Scientist: The target is a uracil-DNA glycosylase-like domain-containing protein from Pseudomonadota: MLEEGFPCSANPDAKVLILGSMPGRKSLDEQQYYAHPRNAFWPIMASLFEFSADIDYEKRLGMLRSNGIALWDVARQCIRPGSLDAAIRLPSVITNDFTAFFDTHPQIRAVCFNGRKAADLYQRRVIPELALNQTQLPLYPLPSTSPTHAAISFDSKLAQWRTILDIL

The starting minibinder is: QVFSEEELKEMLQLFLNFLKNLFDVDPEEEAKLSPEEREIVSAVMEERAARRIARFQAAMQEQFRLREEARQQ

Colleague: All structures and binding effects here are predicted by computer, not measured in a laboratory.

Scientist: What do the binder mutations Leu33Phe, in a loop, and Arg48Val, in helix 3, do?

Colleague: The starting binder has no reliable placement on the target, so the old contacts are unknown. The pair is predicted to be deleterious, and placement stays uncertain.

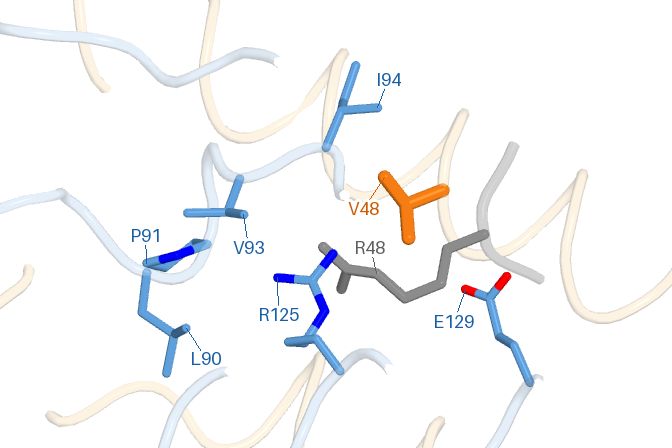
Arg48Val is shown with the old side chain gray, the new one orange, and target residues, including Ile94, Arg125 and Glu129, blue. Dashes in these pictures mark polar contacts in a single prediction; the discussion ignores those that don't recur across predictions.

Scientist: What about Glu29Asp in helix 2, Leu33Lys, and Glu37Val and Arg55Ala in helix 3?

Colleague: The calculation disfavors this variant relative to the start. There are no dependable contacts to explain why.

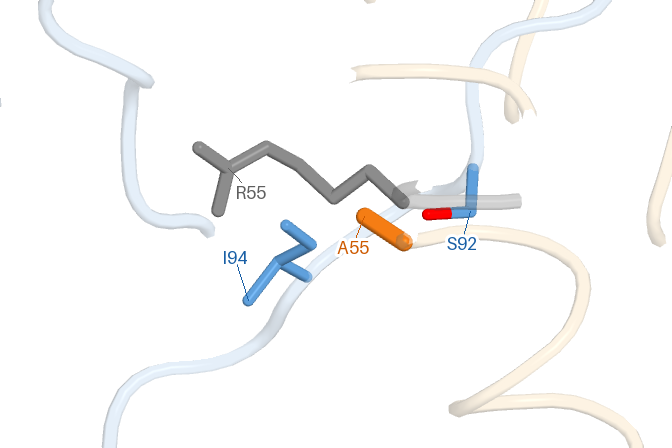
Arg55Ala appears with target Ser92 and Ile94, the old binder superimposed on the new pose.

Scientist: And Ala59Ser alone, in helix 3?

Colleague: It is predicted to be neutral. The added hydroxyl leaves the pose unsettled, and the start remains the working design.

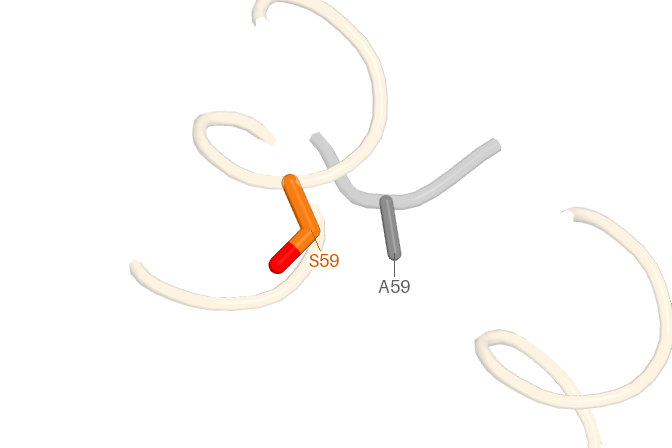
Ala59Ser is shown with no target residue close enough to draw.

Scientist: How does Leu33Asn fare with Glu37Asp?

Colleague: That variant is less likely to bind, by the model. A more polar loop and a shorter acid still give no trustworthy interface.

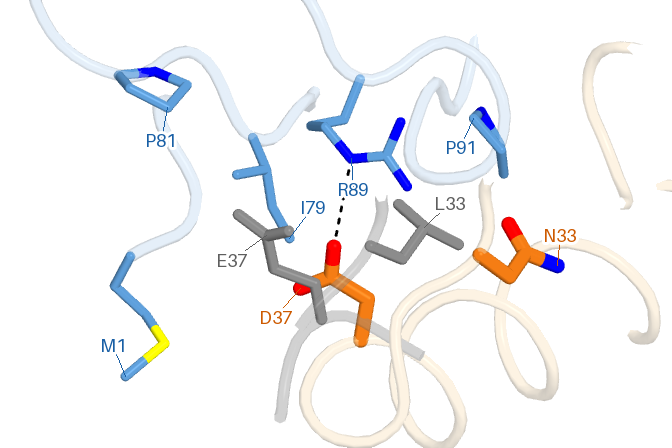
Glu37Asp and Leu33Asn appear with target Ile79, Arg89 and Pro91.

Scientist: Suppose helix 3 takes Glu37Phe and Val41Met?

Colleague: Together these larger, hydrophobic side chains are disfavored by the calculation. The placement is too uncertain to suggest a cause.

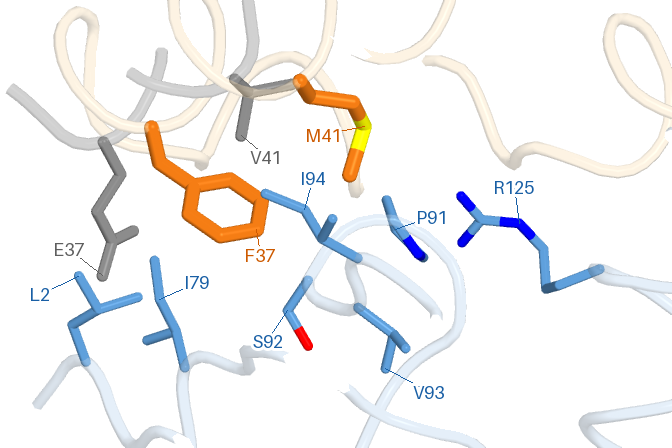
Glu37Phe and Val41Met appear with target Ile79, Pro91 and Ser92, the old binder overlaid on the new pose.

Scientist: And Glu37Tyr by itself?

Colleague: Exchanging this acid for an aromatic ring is predicted to be deleterious, again without interpretable contacts. The start is still the working design.

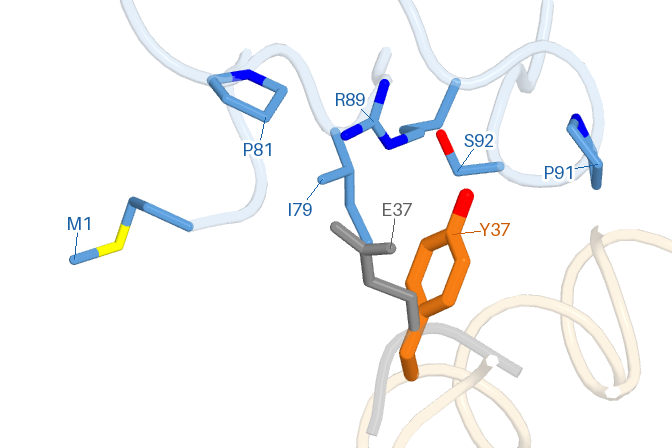
Glu37Tyr is drawn with target Ile79, Arg89 and Ser92.

Scientist: What happens with Val44Ala and Arg52Tyr, both in helix 3?

Colleague: Neither old residue has known contacts. The calculation favors the pair, and this variant becomes the working design. A defined pose emerges, with Ala44 against target Ser92 and Ile94, and Tyr52 grazing target Pro128. The smaller alanine may let the helix approach more closely, though neither mutation is tested alone.

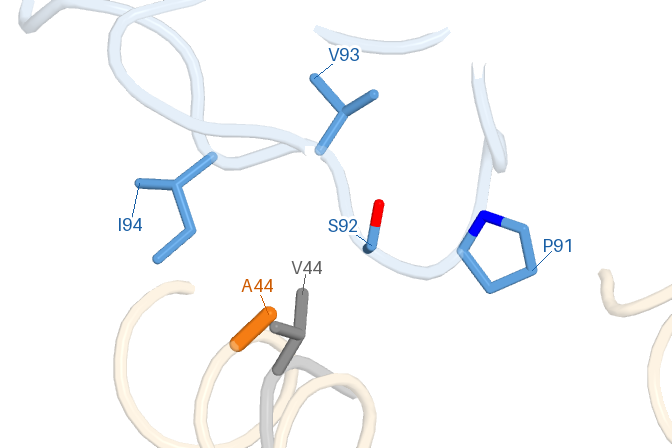
Val44Ala is shown beside target Ser92 and Ile94.

Scientist: On that design, what about Phe23Leu in helix 1, Leu33Met, Val41Ala and Arg48Gln?

Colleague: Phe23 has no lasting contact, Leu33 brushes target Arg89, and Val41 rests on target Pro91 and Ser92. Arg48 forms a salt bridge with target Glu129 but lies near the target's positive Arg125. The variant is far more likely to bind, by the model, and all four mutations are carried forward.

Gln48 hydrogen-bonds to the backbone and side chain of target Thr95. Met33 packs against target Arg89, Ala41 keeps valine's partners, and Leu23 stays unengaged. Elsewhere, binder Met45 meets target Pro91, and binder Arg51 and Tyr52 hydrogen-bond to the target backbone at Asn96 and Arg125, respectively, while binder Phe18 leaves target Glu129. Replacing charge repulsion with hydrogen bonds plausibly helps, but the gain belongs to the whole set.

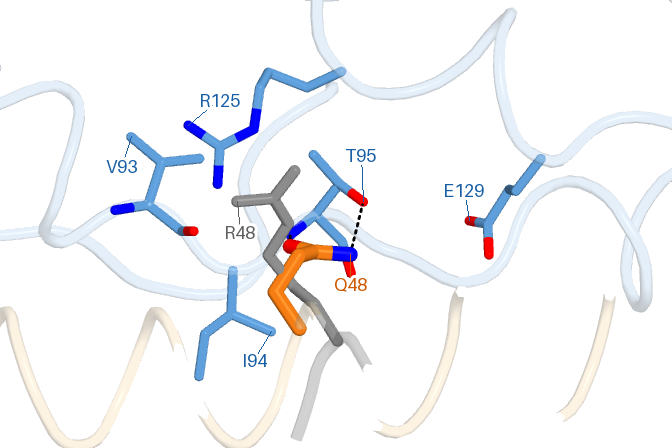
Arg48Gln appears with target Thr95, Arg125 and Glu129.

Scientist: What comes of Met33Leu, Ser42Ala, Tyr52Phe and Arg55Lys?

Colleague: Met33 lies on target Arg89, while Ser42, in helix 3, has no regular partner. Tyr52 packs against target Arg125 and Glu129 besides making its backbone bond. Arg55 forms salt bridges with target Asp97 and Glu129 and a hydrogen bond with target Thr99. The combination is predicted to be strongly deleterious. Leu33 and Lys55 retain the old partners, but Phe52 loses target Arg125. Its missing hydroxyl may matter, although the other mutations confound that reading.

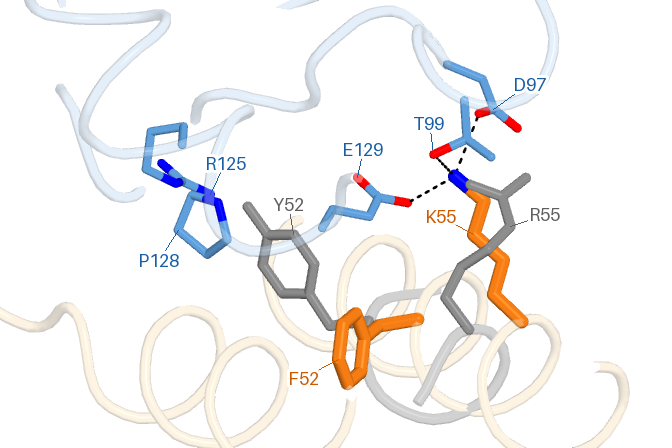
Arg55Lys and Tyr52Phe are drawn with target Asp97, Thr99, Arg125 and Glu129.

Scientist: How about Gln48Tyr with Arg55Thr?

Colleague: Gln48 holds target Thr95, and Arg55 bridges the two target acids. The calculation heavily disfavors the change. Tyr48 reaches target Ile94 and Arg125 but gives up Thr95, and short, uncharged Thr55 only packs against target Glu129. Binder Arg51 and Tyr52 also lose their backbone bonds to target Asn96 and Arg125. The new contacts probably cannot repay the lost polar network.

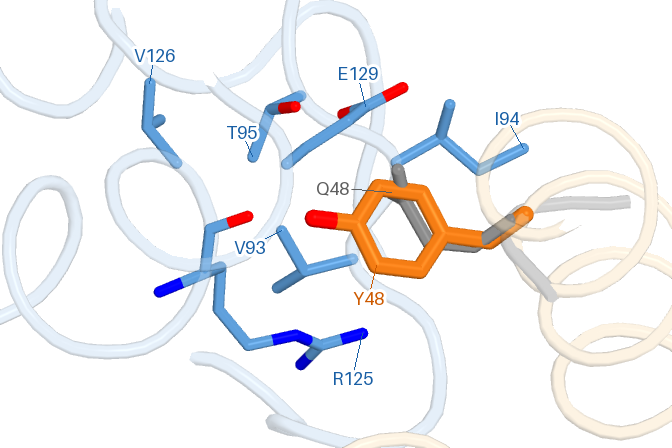
Gln48Tyr is shown with target Ile94, Thr95 and Arg125.

Scientist: And Gln48Val alone, replacing that same partner of target Thr95?

Colleague: By the model, it is less likely to bind. Valine leans on target Ile94, but its side chain cannot hydrogen-bond, and binder Arg51 loses its bond to target Asn96. This suggests that glutamine's amide is worth more here than hydrophobic contact.

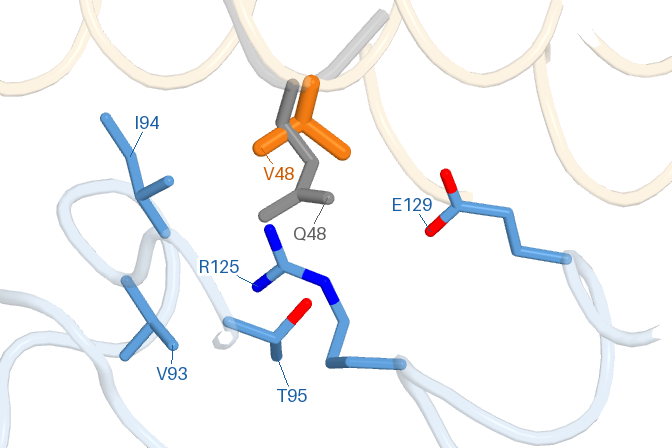
Gln48Val appears beside target Ile94 and Thr95.

Scientist: What does Gln57Leu do in helix 3?

Colleague: Gln57 has no persistent target contact. The mutation is predicted to be neutral and is not kept. Leucine finds no partner either, which likely explains the indifference.

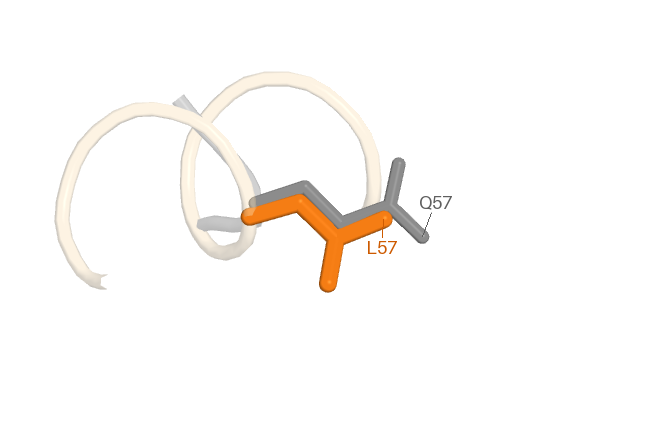
Gln57Leu is shown without target residues, none being near enough.

Scientist: What about Lys32Asp in helix 2, with Glu37Val, Met45Leu and Glu47Asp in helix 3?

Colleague: Lys32 skims target Arg89, Glu37 rests on target Ile79, and Met45 on target Pro91. Glu47 forms a salt bridge with target Arg76 and packs against target Ile94. This variant is far less likely to bind, by the model, and no longer has a reliable placement. The shorter Asp47 might fail to reach its partner, but no single cause can be assigned.

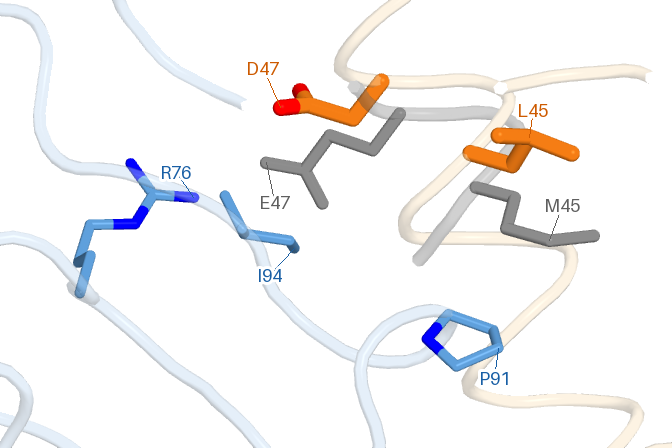
Glu47Asp and Met45Leu appear with target Arg76, Pro91 and Ile94.

Scientist: What if Glu5Lys in helix 1 and Pro27Phe in helix 2 accompany Met33Leu and Gln48Arg?

Colleague: Glu5 and Pro27 have no consistent target partners, while Met33 meets target Arg89 and Gln48 bonds to target Thr95. The set is predicted to be highly deleterious. Lys5 and Phe27 remain unengaged, and Leu33 keeps target Arg89. Arg48 trades target Thr95 for backbone bonds to target Pro91 and Val93, returning a positive charge beside target Arg125. Binder Asp24 gains a salt bridge with target Arg124, but binder Phe18, Val25 and Ile40 lose their packing against target Pro128, Pro91 and Leu2, respectively. Repulsion and a shifted fit may both contribute.

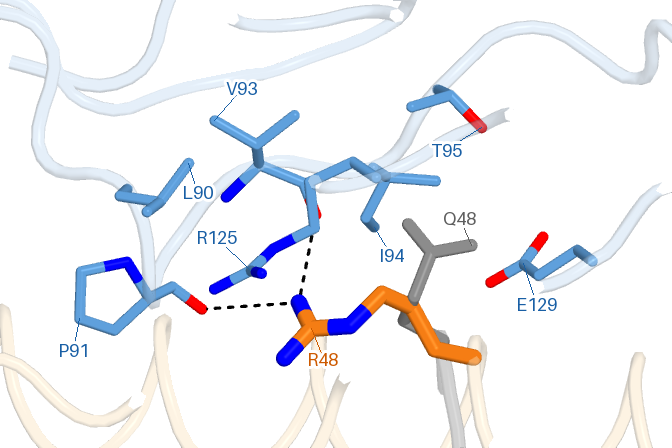
Gln48Arg is drawn with target Pro91, Val93, Thr95 and Arg125.

Scientist: And Lys32Glu with Glu37Phe, where the old residues meet target Arg89 and Ile79?

Colleague: They are strongly disfavored by the calculation. Glu32 has no stable contact, while Phe37 spreads over target Ile79, Arg89 and Ser92. Target Arg89 gains a salt bridge with binder Glu29 but loses binder Met33. Disturbed loop packing may outweigh the added contacts.

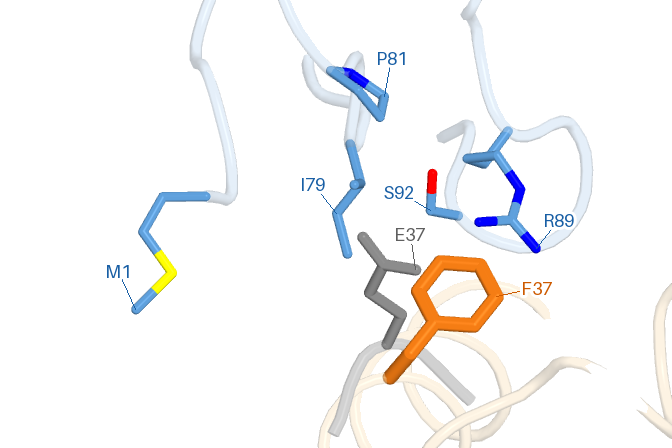
Glu37Phe is shown with target Ile79, Arg89 and Ser92.

Scientist: How do Val2Gly, in the opening loop, Lys32Ala, Ser42Leu and Glu47Ile fare?

Colleague: Val2 and Ser42 lack regular partners, Lys32 grazes target Arg89, and Glu47 pairs with target Arg76 while lying on target Ile94. The model makes this variant much less likely to bind. Gly2, Ala32 and Leu42 behave like their predecessors, but Ile47 keeps only target Ile94. Binder Arg55 also loses its bonds to target Asp97 and Thr99, and binder Ile40 leaves target Leu2. New packing, including binder Glu7 and Glu10 against target Leu132, seems too little to offset two missing salt bridges.

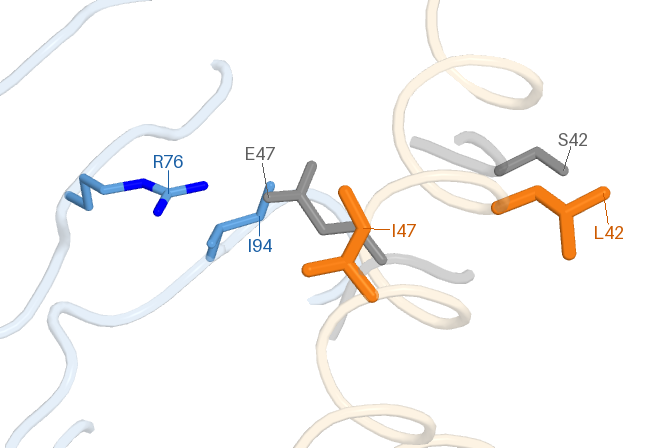
Glu47Ile and Ser42Leu appear with target Arg76 and Ile94.

Scientist: What about Phe18Ser in helix 1, with Ala44Tyr?

Colleague: Phe18 rests on target Pro128, and Ala44 sits against target Ser92 and Ile94. The calculation sharply disfavors the pair, and the binder loses its defined pose. Tyrosine may be too bulky for alanine's place, while serine removes a hydrophobic ring; either could be responsible.

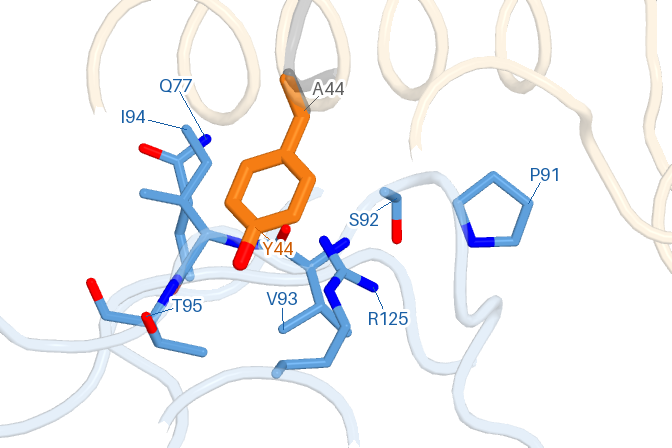
Ala44Tyr appears with target Ser92 and Ile94, the variant overlaid on the earlier design's pose.

Scientist: And Arg55Lys by itself?

Colleague: Arg55 bridges target Asp97 and Glu129, and both touches and hydrogen-bonds to target Thr99. The mutation is predicted to be beneficial and joins the working design. Lysine keeps all those contacts and adds packing against target Glu129, perhaps because its smaller charged tip fits better between the acids. The earlier loss with Lys55 therefore probably arises from Met33Leu, Ser42Ala or Tyr52Phe, or from the combination.

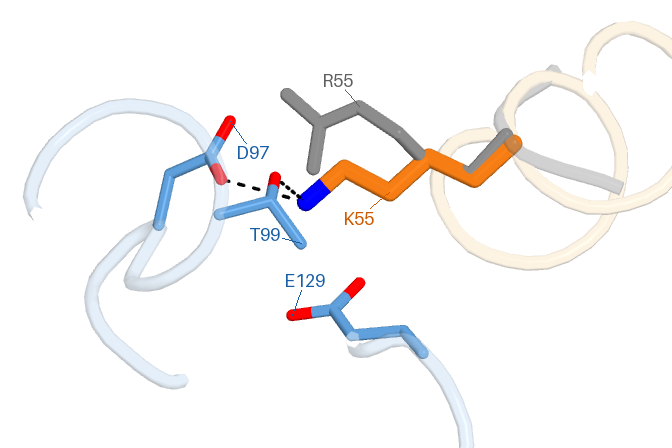
Arg55Lys is shown with target Asp97, Thr99 and Glu129.

Scientist: Which design is best overall?

Colleague: This one, carrying Phe23Leu, Leu33Met, Val41Ala, Val44Ala, Arg48Gln, Arg52Tyr and Arg55Lys. By the model, it is far more likely to bind than the start, and its interface is confidently predicted. Its sequence is: QVFSEEELKEMLQLFLNFLKNLLDVDPEEEAKMSPEEREIASAAMEEQAARYIAKFQAAMQEQFRLREEARQQ

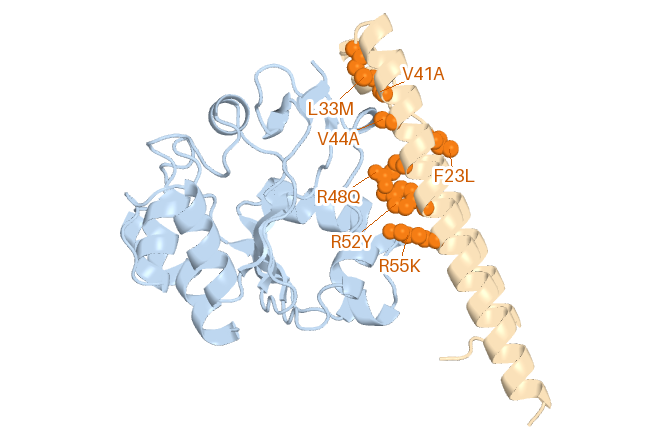
The final complex shows the target pale blue and the binder pale orange, with side chains that differ from the start as orange spheres.

Scientist: So what does this target want from a binder?

Colleague: The predictions favor an interface carried by helix 3, with small side chains, Ala41 and Ala44, against the target stretch from Pro91 to Ile94. Around them, binder Met33 and Met45 cover target Arg89 and Pro91, Glu37 and Ile40 meet target Ile79, and Phe18 rests on target Pro128.

Further along, they favor matched polar groups on the binder: Glu47's acid for target Arg76, Gln48's neutral amide for target Thr95, Arg51 for the target backbone at Thr95 and Asn96, Tyr52's hydroxyl-bearing ring for target Arg125, and Lys55's positive charge for target Asp97 and Glu129. Within this interface, single mutations support only the choices at 48 and 55; the rest are inferred from grouped mutations or contacts.

The calculation disfavors variants with bulk at binder position 44, aromatic rings at 37, or arginine, valine or tyrosine at 48, and generally those that trade this polar network for extra hydrophobic contact.